# Minibinder variants against bacterial dTDP-4-dehydrorhamnose 3,5-epimerase

The target is bacterial dTDP-4-dehydrorhamnose 3,5-epimerase.

Target sequence: MMKIVATAIPGCYQIITDIRRDDRGSFVKVFHEDIFREHGLATDFREEYYSTSQRNVIRGLHFQTPPHDHAKLVYCTHGAVMDVALDLRKGSPMYGQHITLELSAENGHMLYLPAGLAHGFCSLSDQSLMVYKVTTTYAPNNDGGVLWNSAGIAWPVQDPVMSPRDGTFPALAAFDSPFVYAANAGAGA

Starting binder sequence: GLSKEEKQKLRVAEKMLGIIEKIIARMIELAKEAEGKPEKIEEIERFSIMIDMDLAIIKRILR

Predicted structure:
Amino acid sequence: MMKIVATAIPGCYQIITDIRRDDRGSFVKVFHEDIFREHGLATDFREEYYSTSQRNVIRGLHFQTPPHDHAKLVYCTHGAVMDVALDLRKGSPMYGQHITLELSAENGHMLYLPAGLAHGFCSLSDQSLMVYKVTTTYAPNNDGGVLWNSAGIAWPVQDPVMSPRDGTFPALAAFDSPFVYAANAGAGA
Amino acid sequence: GLSKEEKQKLRVAEKMLGIIEKIIARMIELAKEAEGKPEKIEEIERFSIMIDMDLAIIKRILR
Repeated sequence: MMKIVATAIPGCYQIITDIRRDDRGSFVKVFHEDIFREHGLATDFREEYYSTSQRNVIRGLHFQTPPHDHAKLVYCTHGAVMDVALDLRKGSPMYGQHITLELSAENGHMLYLPAGLAHGFCSLSDQSLMVYKVTTTYAPNNDGGVLWNSAGIAWPVQDPVMSPRDGTFPALAAFDSPFVYAANAGAGA
Repeated sequence: GLSKEEKQKLRVAEKMLGIIEKIIARMIELAKEAEGKPEKIEEIERFSIMIDMDLAIIKRILR
């Protein structure tokens, strides 16, 4: 049975899947509308995509700004990553703080991020495959981020492979966040 | 006898342990303030989860 575990960041949840294994391989249920709704999580995922990354690739720290902000569900189906969520919601008790966790095919864990968090990861395996579900579609004028090495994250690589764009975001200390924390809005409604 | 890669992994693990040490120091201060204040207990619990997640990453990195 899927288990929803509160993280240190309000409204951000680790999701522990039930991995069913047999001689053919494995089966993992990643989204269950009733379970998500029961826990107050968003269910209206409108876009899904995946990426593959080689070892020591860092992607992030990404978000979309209002009115195109969104909740995000992320998980790893091959390999392993160090996944990161950074709280950018003004007024949050965790503003400017982050969590890190392993997402891997082996552990079957997922991370649910409410709107107002930035997301990134570092690939810990020679190849990793990350799947993303989001509640708003891509909005290029609202696509933004915070500089990957500006939030105190202990990345496992000194010279990461990154897109040029991910190196151009403002540092956290200079970031004027458009996101606002609401104490009872842990899910991206 | 450690490779460059192994030395780098150890340096990152040491950095993450330093972060954990600061989280523990914060939890100790919260515990001193926590008498009759359930919100401080909740804060300690959230930081405990953060430590558990960091420890799992350290274990993965050192594999």

All structures and binding outcomes here are computational estimates, and none has been measured.

The first candidate makes two replacements in the binder's second helix, R46K and I57Y. Arg46 rests on target Ala8, and Ile57 lies against target Met82, Leu101 and Glu102. The pair is predicted to weaken binding greatly, so the starting design remains the template, the best design so far. The variant has no reliable placement on the target. Tyrosine may be too bulky for position 57, though its effect cannot be separated from the lysine's.

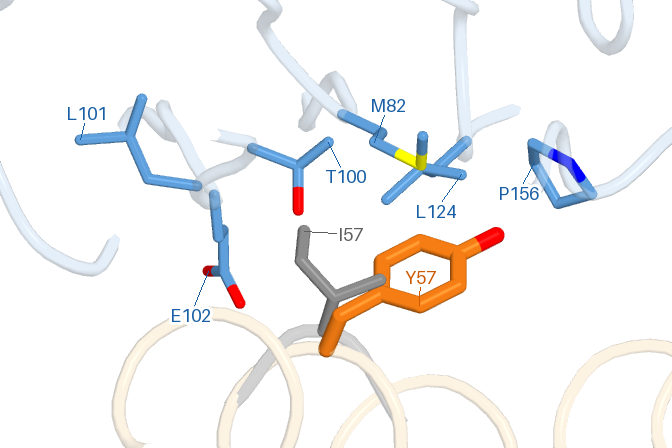
I57Y is overlaid on the template's pose near target Met82, Leu101 and Glu102, with the old side chain gray, the new one orange and target residues blue. These views use one predicted model apiece and draw its polar contacts as dashes; the text counts only contacts that most of the models share.

The next candidate combines R46Y and R60L, both in helix 2. Arg46 contacts target Ala8, while Arg60 lies along target Glu102 and forms salt bridges with it and Glu106. This variant is expected to bind far worse, and the template stays. Its bound position is uncertain. Leucine cannot pair with the glutamates, a plausible cost, but the tyrosine may contribute too.

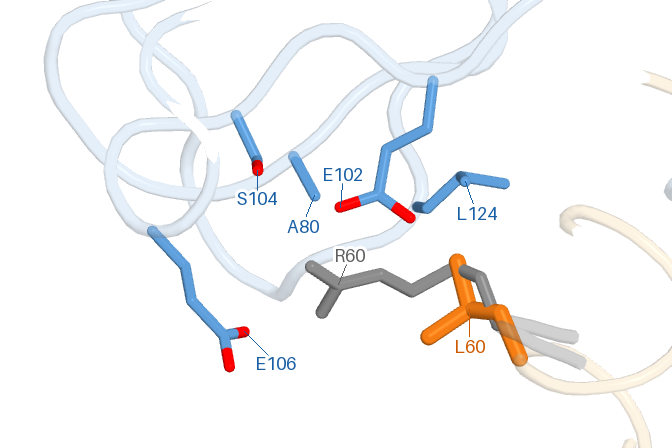
R60L is superimposed on the template's pose beside target Glu102, Glu106 and Leu124.

M16F and D54E change one residue in each helix. Met16 in helix 1 grazes target Thr100 and Ala154, and Asp54 in helix 2 hydrogen-bonds to that same threonine. For this candidate, predicted affinity declines, and neither replacement is kept. No dependable complex emerges. Both new side chains are larger and might crowd the space around target Thr100.

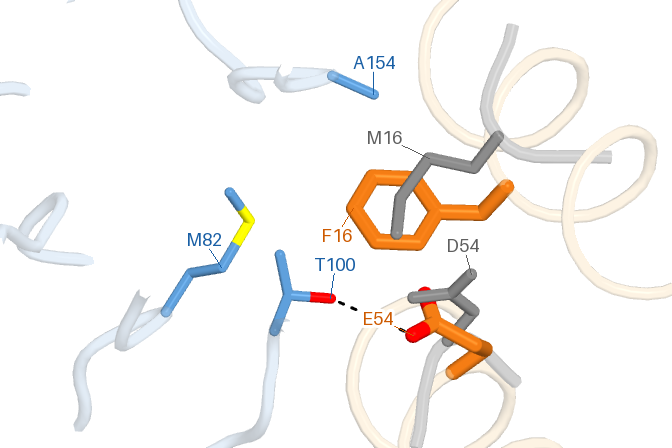
M16F and D54E are shown with target Met82, Thr100 and Ala154.

I57V alone shortens the side chain facing target Met82, Leu101 and Glu102. Here the replacement raises predicted binding sharply, and the candidate becomes the template. Val57 keeps those neighbors and adds target Thr100. Elsewhere, binder Val12 gains contact with target Trp155, binder Phe47 with target Ala8, and binder Ile49 with target Val5. Valine is still hydrophobic and beta-branched, and being one carbon smaller probably lets both helices settle closer to the target.

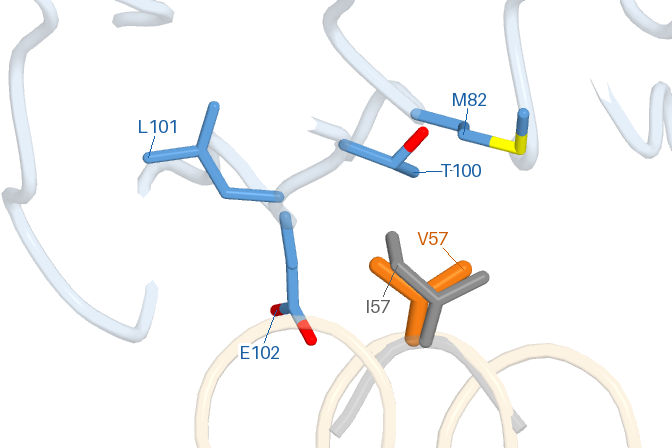
I57V is shown among target Met82, Thr100, Leu101 and Glu102.

M53V comes with V57I, one turn along helix 2. Met53 reaches target Gln14, Ile99 and Leu101, and Val57 covers target Met82 and Thr100 through Glu102. These replacements greatly weaken modelled binding and are dropped. The candidate cannot be placed with confidence. Restoring isoleucine undoes the previous gain and could explain the loss, so little can be inferred about valine at 53.

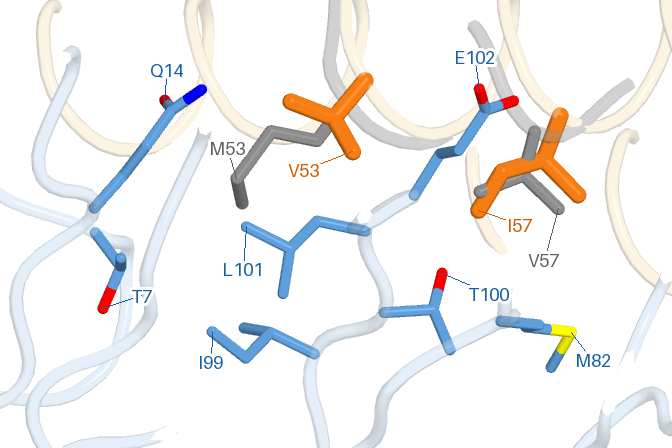
V57I and M53V appear with target Gln14, Met82, Ile99, Leu101 and Glu102.

A56Y and R63K sit toward the binder's C-terminus. Ala56 in helix 2 only brushes target Glu102, and the terminal Arg63 forms a salt bridge with target Glu106. The variant is predicted to bind much worse, leaving the template unchanged. There is no trustworthy bound structure to inspect. The ring may not fit at 56, or lysine, despite keeping the charge, may reach the glutamate less well.

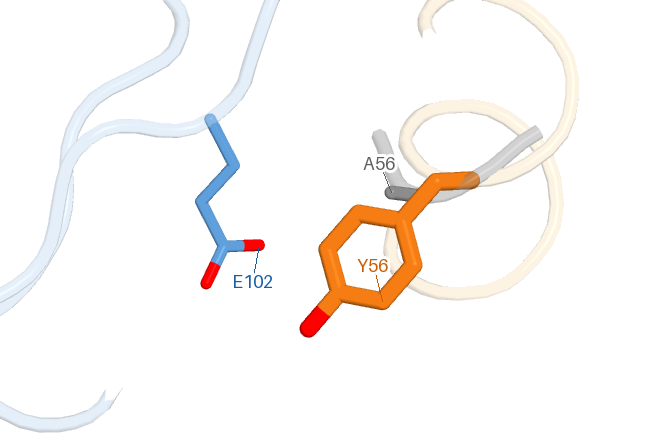
A56Y is shown next to target Glu102.

V12T and I49N make two hydrophobic positions polar. Val12 in helix 1 touches target Trp155 and Pro156, and Ile49 in helix 2 touches target Val5. Computed affinity improves, and both replacements join I57V in the template. Thr12 holds only target Pro156, Asn49 just skims target Val5 and Ala6, and binder Lys15 loses its contact with target Ala154. These sparser contacts do not explain the gain.

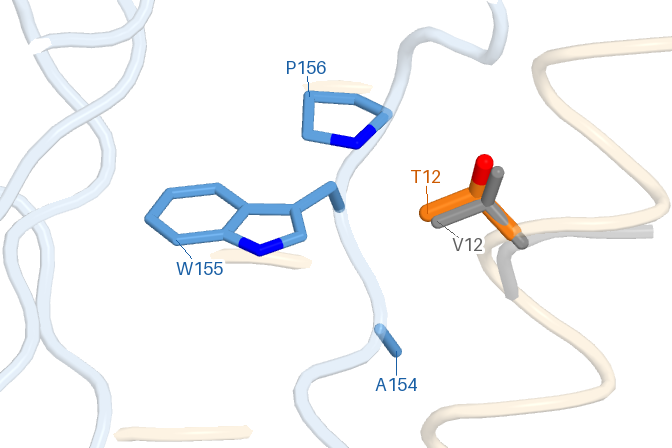
V12T is shown beside target Ala154, Trp155 and Pro156.

R11P and D54S alter residues with only marginal contacts in this template, Arg11 in helix 1 with target Gln158 and Asp54 with target Thr100. Here the pair lowers predicted binding steeply and is not kept. Pro11 has no lasting target contact, Ser54 stays at the fringe of target Thr100, and binder Thr12 picks up target Ala154. Proline lacks the backbone NH that helical hydrogen bonding needs and may distort helix 1, although serine could share the blame.

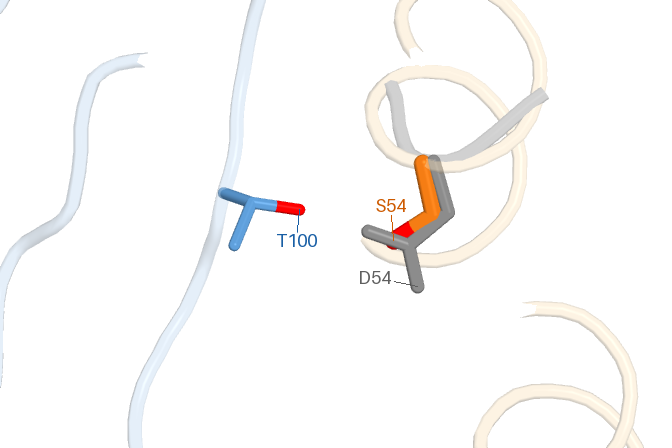
D54S is shown with target Thr100.

The next candidate carries Q8E and M53L. Gln8 in helix 1 leans on target Pro156, and Met53 now spans target Thr7, Gln14, Ile99 and Leu101. The replacements are expected to weaken binding, and the template stands. Glu8 merely skirts the target loop from Pro156 to Gln158, and Leu53 retains only target Leu101. Looser packing at either site could account for the decline.

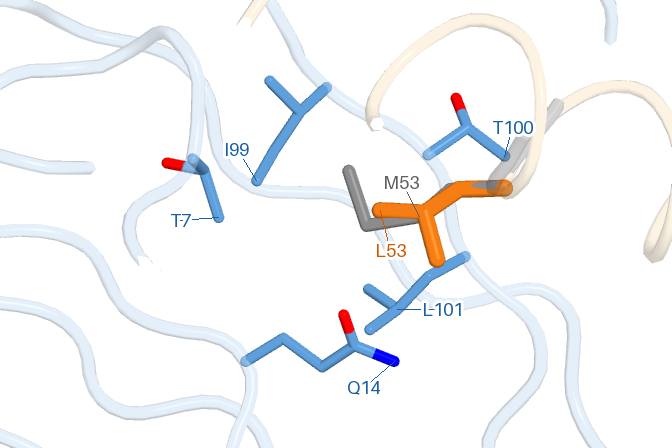
M53L is shown with target Thr7, Gln14, Ile99 and Leu101.

I28K puts a charge on helix 1, where Ile28 makes no consistent contact with the target. The variant is predicted to bind about as well, and the template keeps isoleucine. Lys28 also stays clear of the target, which probably explains the tolerance.

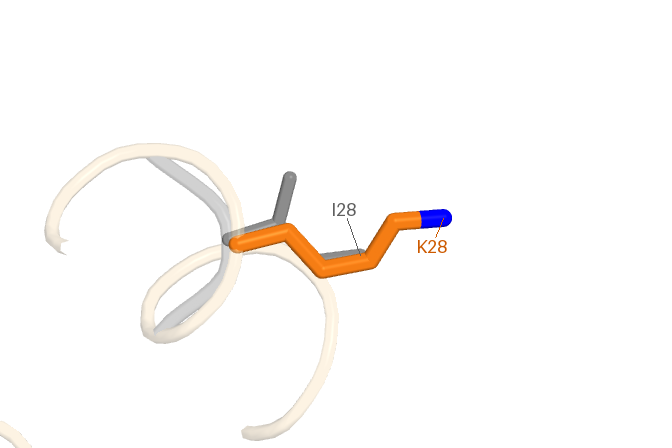
I28K is shown with no target residue near enough to draw.

E29K is paired with M53L. Glu29 in helix 1 has no stable target partner, while Met53 contacts target Thr7, Gln14, Ile99 and Leu101. Modelled affinity declines sharply, and the candidate is set aside. Lys29 finds no partner either, and Leu53 again keeps only target Leu101. Binder Gln8 adds contact with target Gln158, and binder Arg26 hydrogen-bonds to target Gln97. Reduced packing at 53 may matter, but the contacts do not explain the size of the drop.

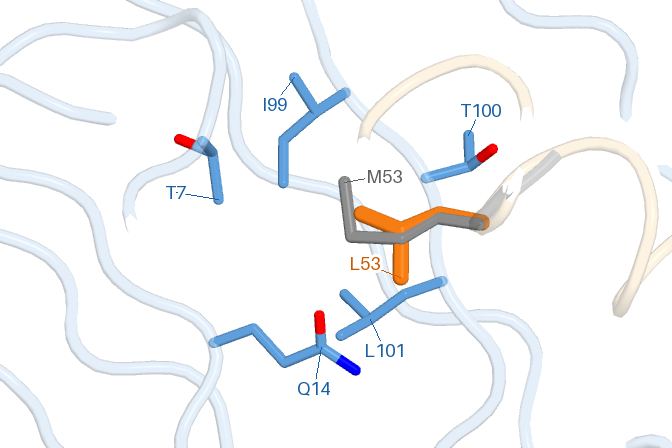
M53L appears near target Thr7, Gln14 and Ile99 through Leu101.

R46V and R60V exchange two arginines for short hydrophobic residues. Arg46 now lies on target Ala6 and Thr7, and Arg60 pairs with target Glu102 and Glu106. Here the replacements lower expected binding greatly, and both arginines stay. The candidate has no well-defined binding position. Losing the salt bridges is again a likely cost, and valine's modest helix propensity may add to it.

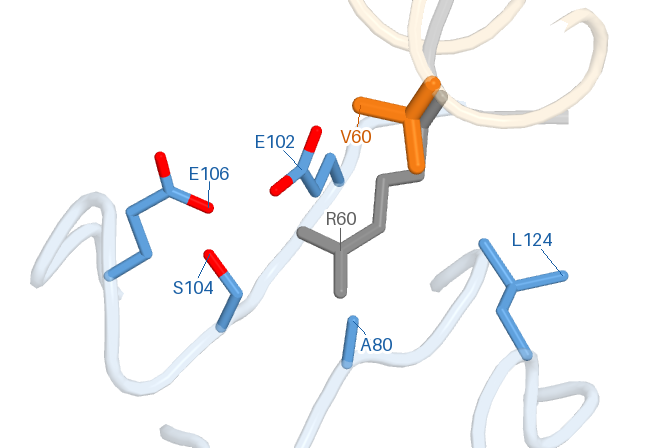
R60V is laid over the template's pose near target Glu102, Glu106 and Leu124.

D54S returns alongside I61P. Asp54 lightly touches target Thr100, and Ile61, near the end of helix 2, sits against target Pro156. Together they are predicted to weaken binding severely, so the template is retained. The modelled complex is too uncertain to give contacts. Proline may disturb the helix end that carries binder Arg60, though the serine's share is unknown.

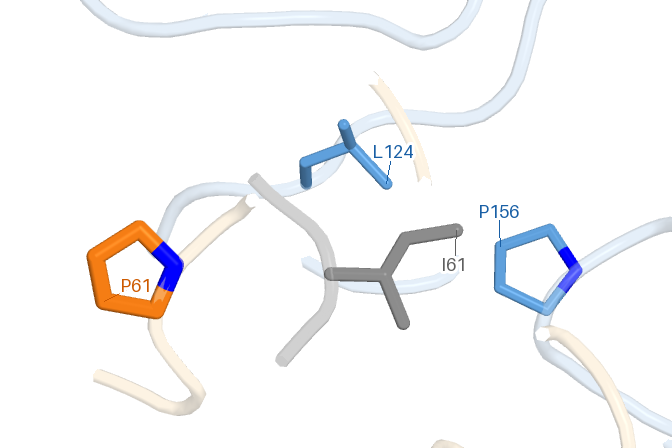
I61P is overlaid on the template's pose with target Leu124 and Pro156.

Q8L and I61T change residues that meet target Pro156 from different helices. This variant is computed to bind far worse and is not carried forward. Leu8 contacts target Gln158 instead, Thr61 scarcely reaches the proline, and binder Lys15 regains target Ala154. The likely cost is poorer coverage of target Pro156, to which either replacement could contribute.

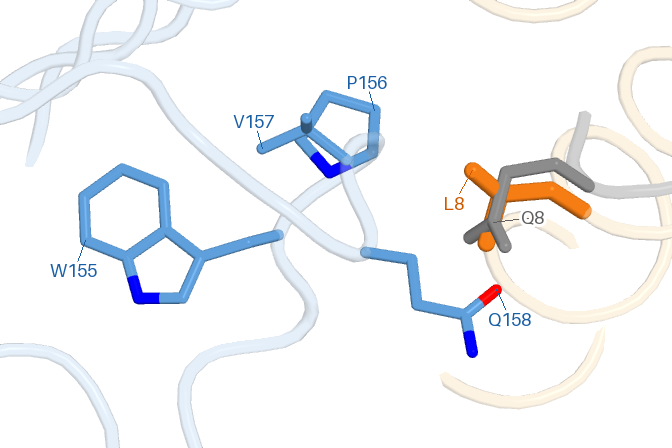
Q8L is shown along target Trp155, Pro156, Val157 and Gln158.

M50Q and M53L replace two methionines in helix 2. Met50 touches target Ile99, and Met53 touches target Thr7, Gln14, Ile99 and Leu101. Predicted affinity improves, and this candidate becomes the template. Gln50 lies against target Ala8 and Ile99 and hydrogen-bonds to the backbone of target Ala8 and Thr100. Leu53 contacts target Gln14 and Leu101, while binder Asn49 gains packing with target Val5 and a hydrogen bond to the backbone of target Ala6. An amide can both donate and accept hydrogen bonds, so glutamine plausibly suits this exposed backbone, but neither replacement is tested alone.

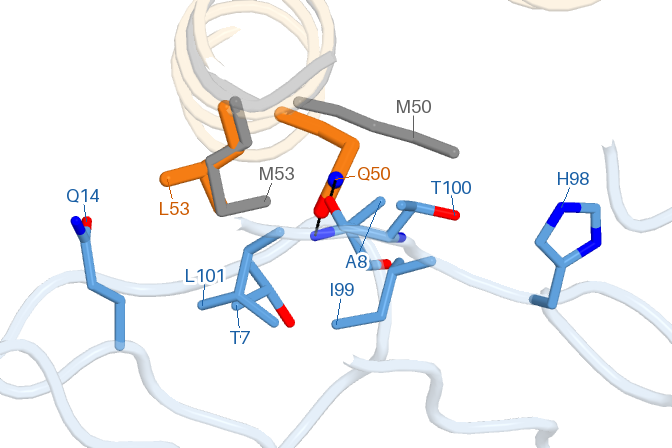
M53L and M50Q are shown with target Ala8, Gln14, Ile99, Thr100 and Leu101.

N49L and R60Y follow. Asn49 engages target Val5 and the backbone of target Ala6, and Arg60 bridges target Glu102 and Glu106. Here the pair lowers modelled binding and is dropped. Leu49 makes only glancing contacts, while Tyr60 rests on target Ala80, Glu102 and Leu124 without salt bridges. Binder Gln50 loses its packing and hydrogen bond with target Ala8, and binder Leu53 loses target Gln14. The ring's contacts apparently do not make up for the missing polar interactions.

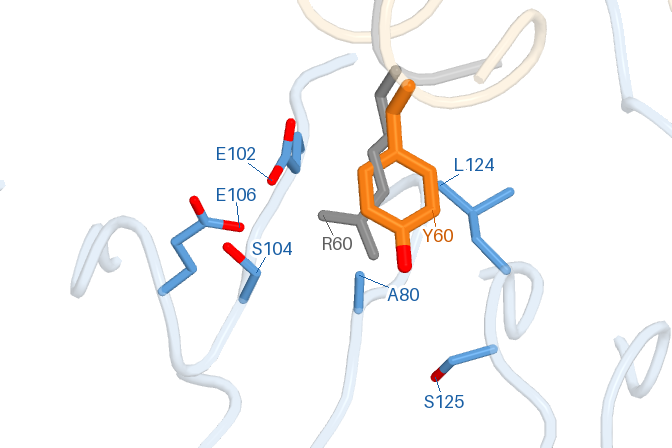
R60Y is shown among target Ala80, Glu102, Glu106 and Leu124.

V57R puts a long, charged side chain where valine meets target Met82 and Thr100 through Glu102. The replacement is predicted to weaken binding greatly, and valine stays. Arg57 keeps only target Met82. Binder Thr12 and Ile61 both leave target Pro156, and binder Arg60 loses its salt bridge to target Glu106. Such widespread losses suggest that a large residue here pushes the binder away from the surface.

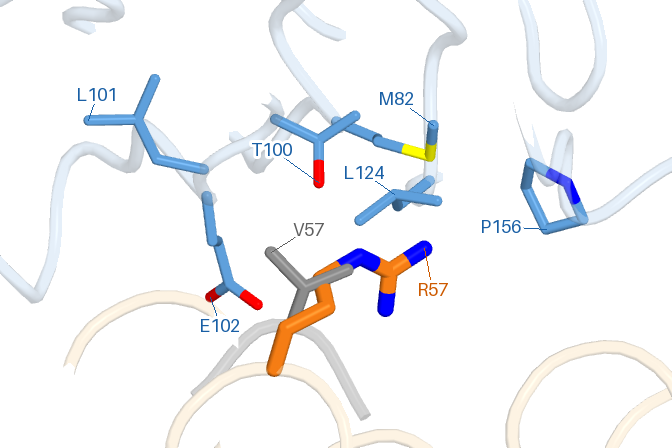
V57R is shown with target Met82, Thr100, Leu101, Glu102 and Pro156.

Q8Y and R11K lie early in helix 1, where Gln8 contacts target Pro156 and Arg11 grazes target Gln158. The variant is expected to bind about as well, and the template is unchanged. Tyr8 extends across target Pro156, Val157 and Gln158, while Lys11 has no persistent contact. Binder Thr12 adds packing with target Ala154 and a hydrogen bond to the backbone of target Trp155. The contacts do not show why these additions bring no net gain.

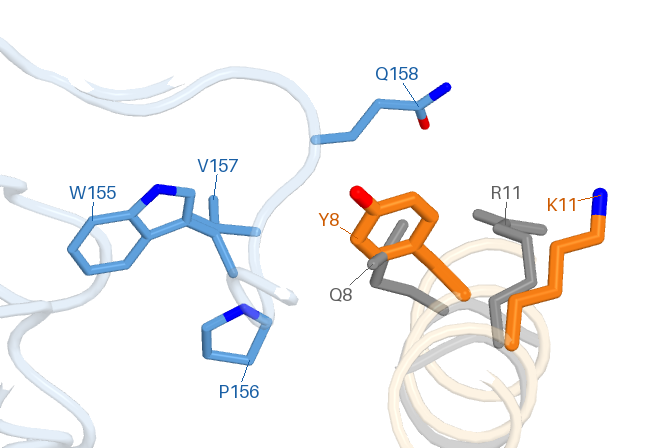
Q8Y and R11K are shown beside target Trp155 through Gln158.

The best design overall carries V12T, I49N, M50Q, M53L and I57V. It is predicted to bind far better than the start, with a confidently modelled interface.

Final binder sequence: GLSKEEKQKLRTAEKMLGIIEKIIARMIELAKEAEGKPEKIEEIERFSNQIDLDLAVIKRILR

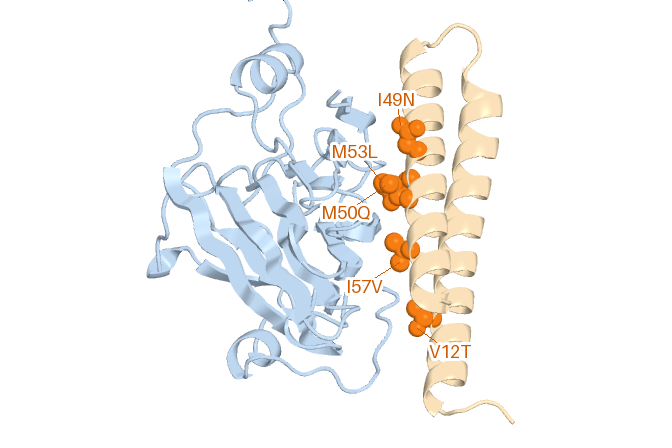
The whole final complex is shown with the target pale blue, the binder pale orange and the side chains that differ from the start as orange spheres.

Against this target, the predictions favor a helix lying close to the strands around target Met82 and Ile99 through Glu102. The clearest preference is for a small hydrophobic residue at binder position 57, where valine far outranks isoleucine and arginine in single replacements. Nearby, the favored combination has amides at binder positions 49 and 50 that hydrogen-bond to target backbone. Leucine at 53 is favored only in the company of Gln50.

The other preferences rest mostly on paired replacements and are less certain. The predictions favor arginines at binder positions 60 and 63 facing the acidic patch of target Glu102 and Glu106, along with keeping binder Arg46 and Asp54. They also favor covering target Pro156 with binder Ile61, Thr12 and a glutamine or tyrosine at position 8. They argue against bulk at binder positions 56 and 57, proline within either helix, and uncharged residues in place of Arg60.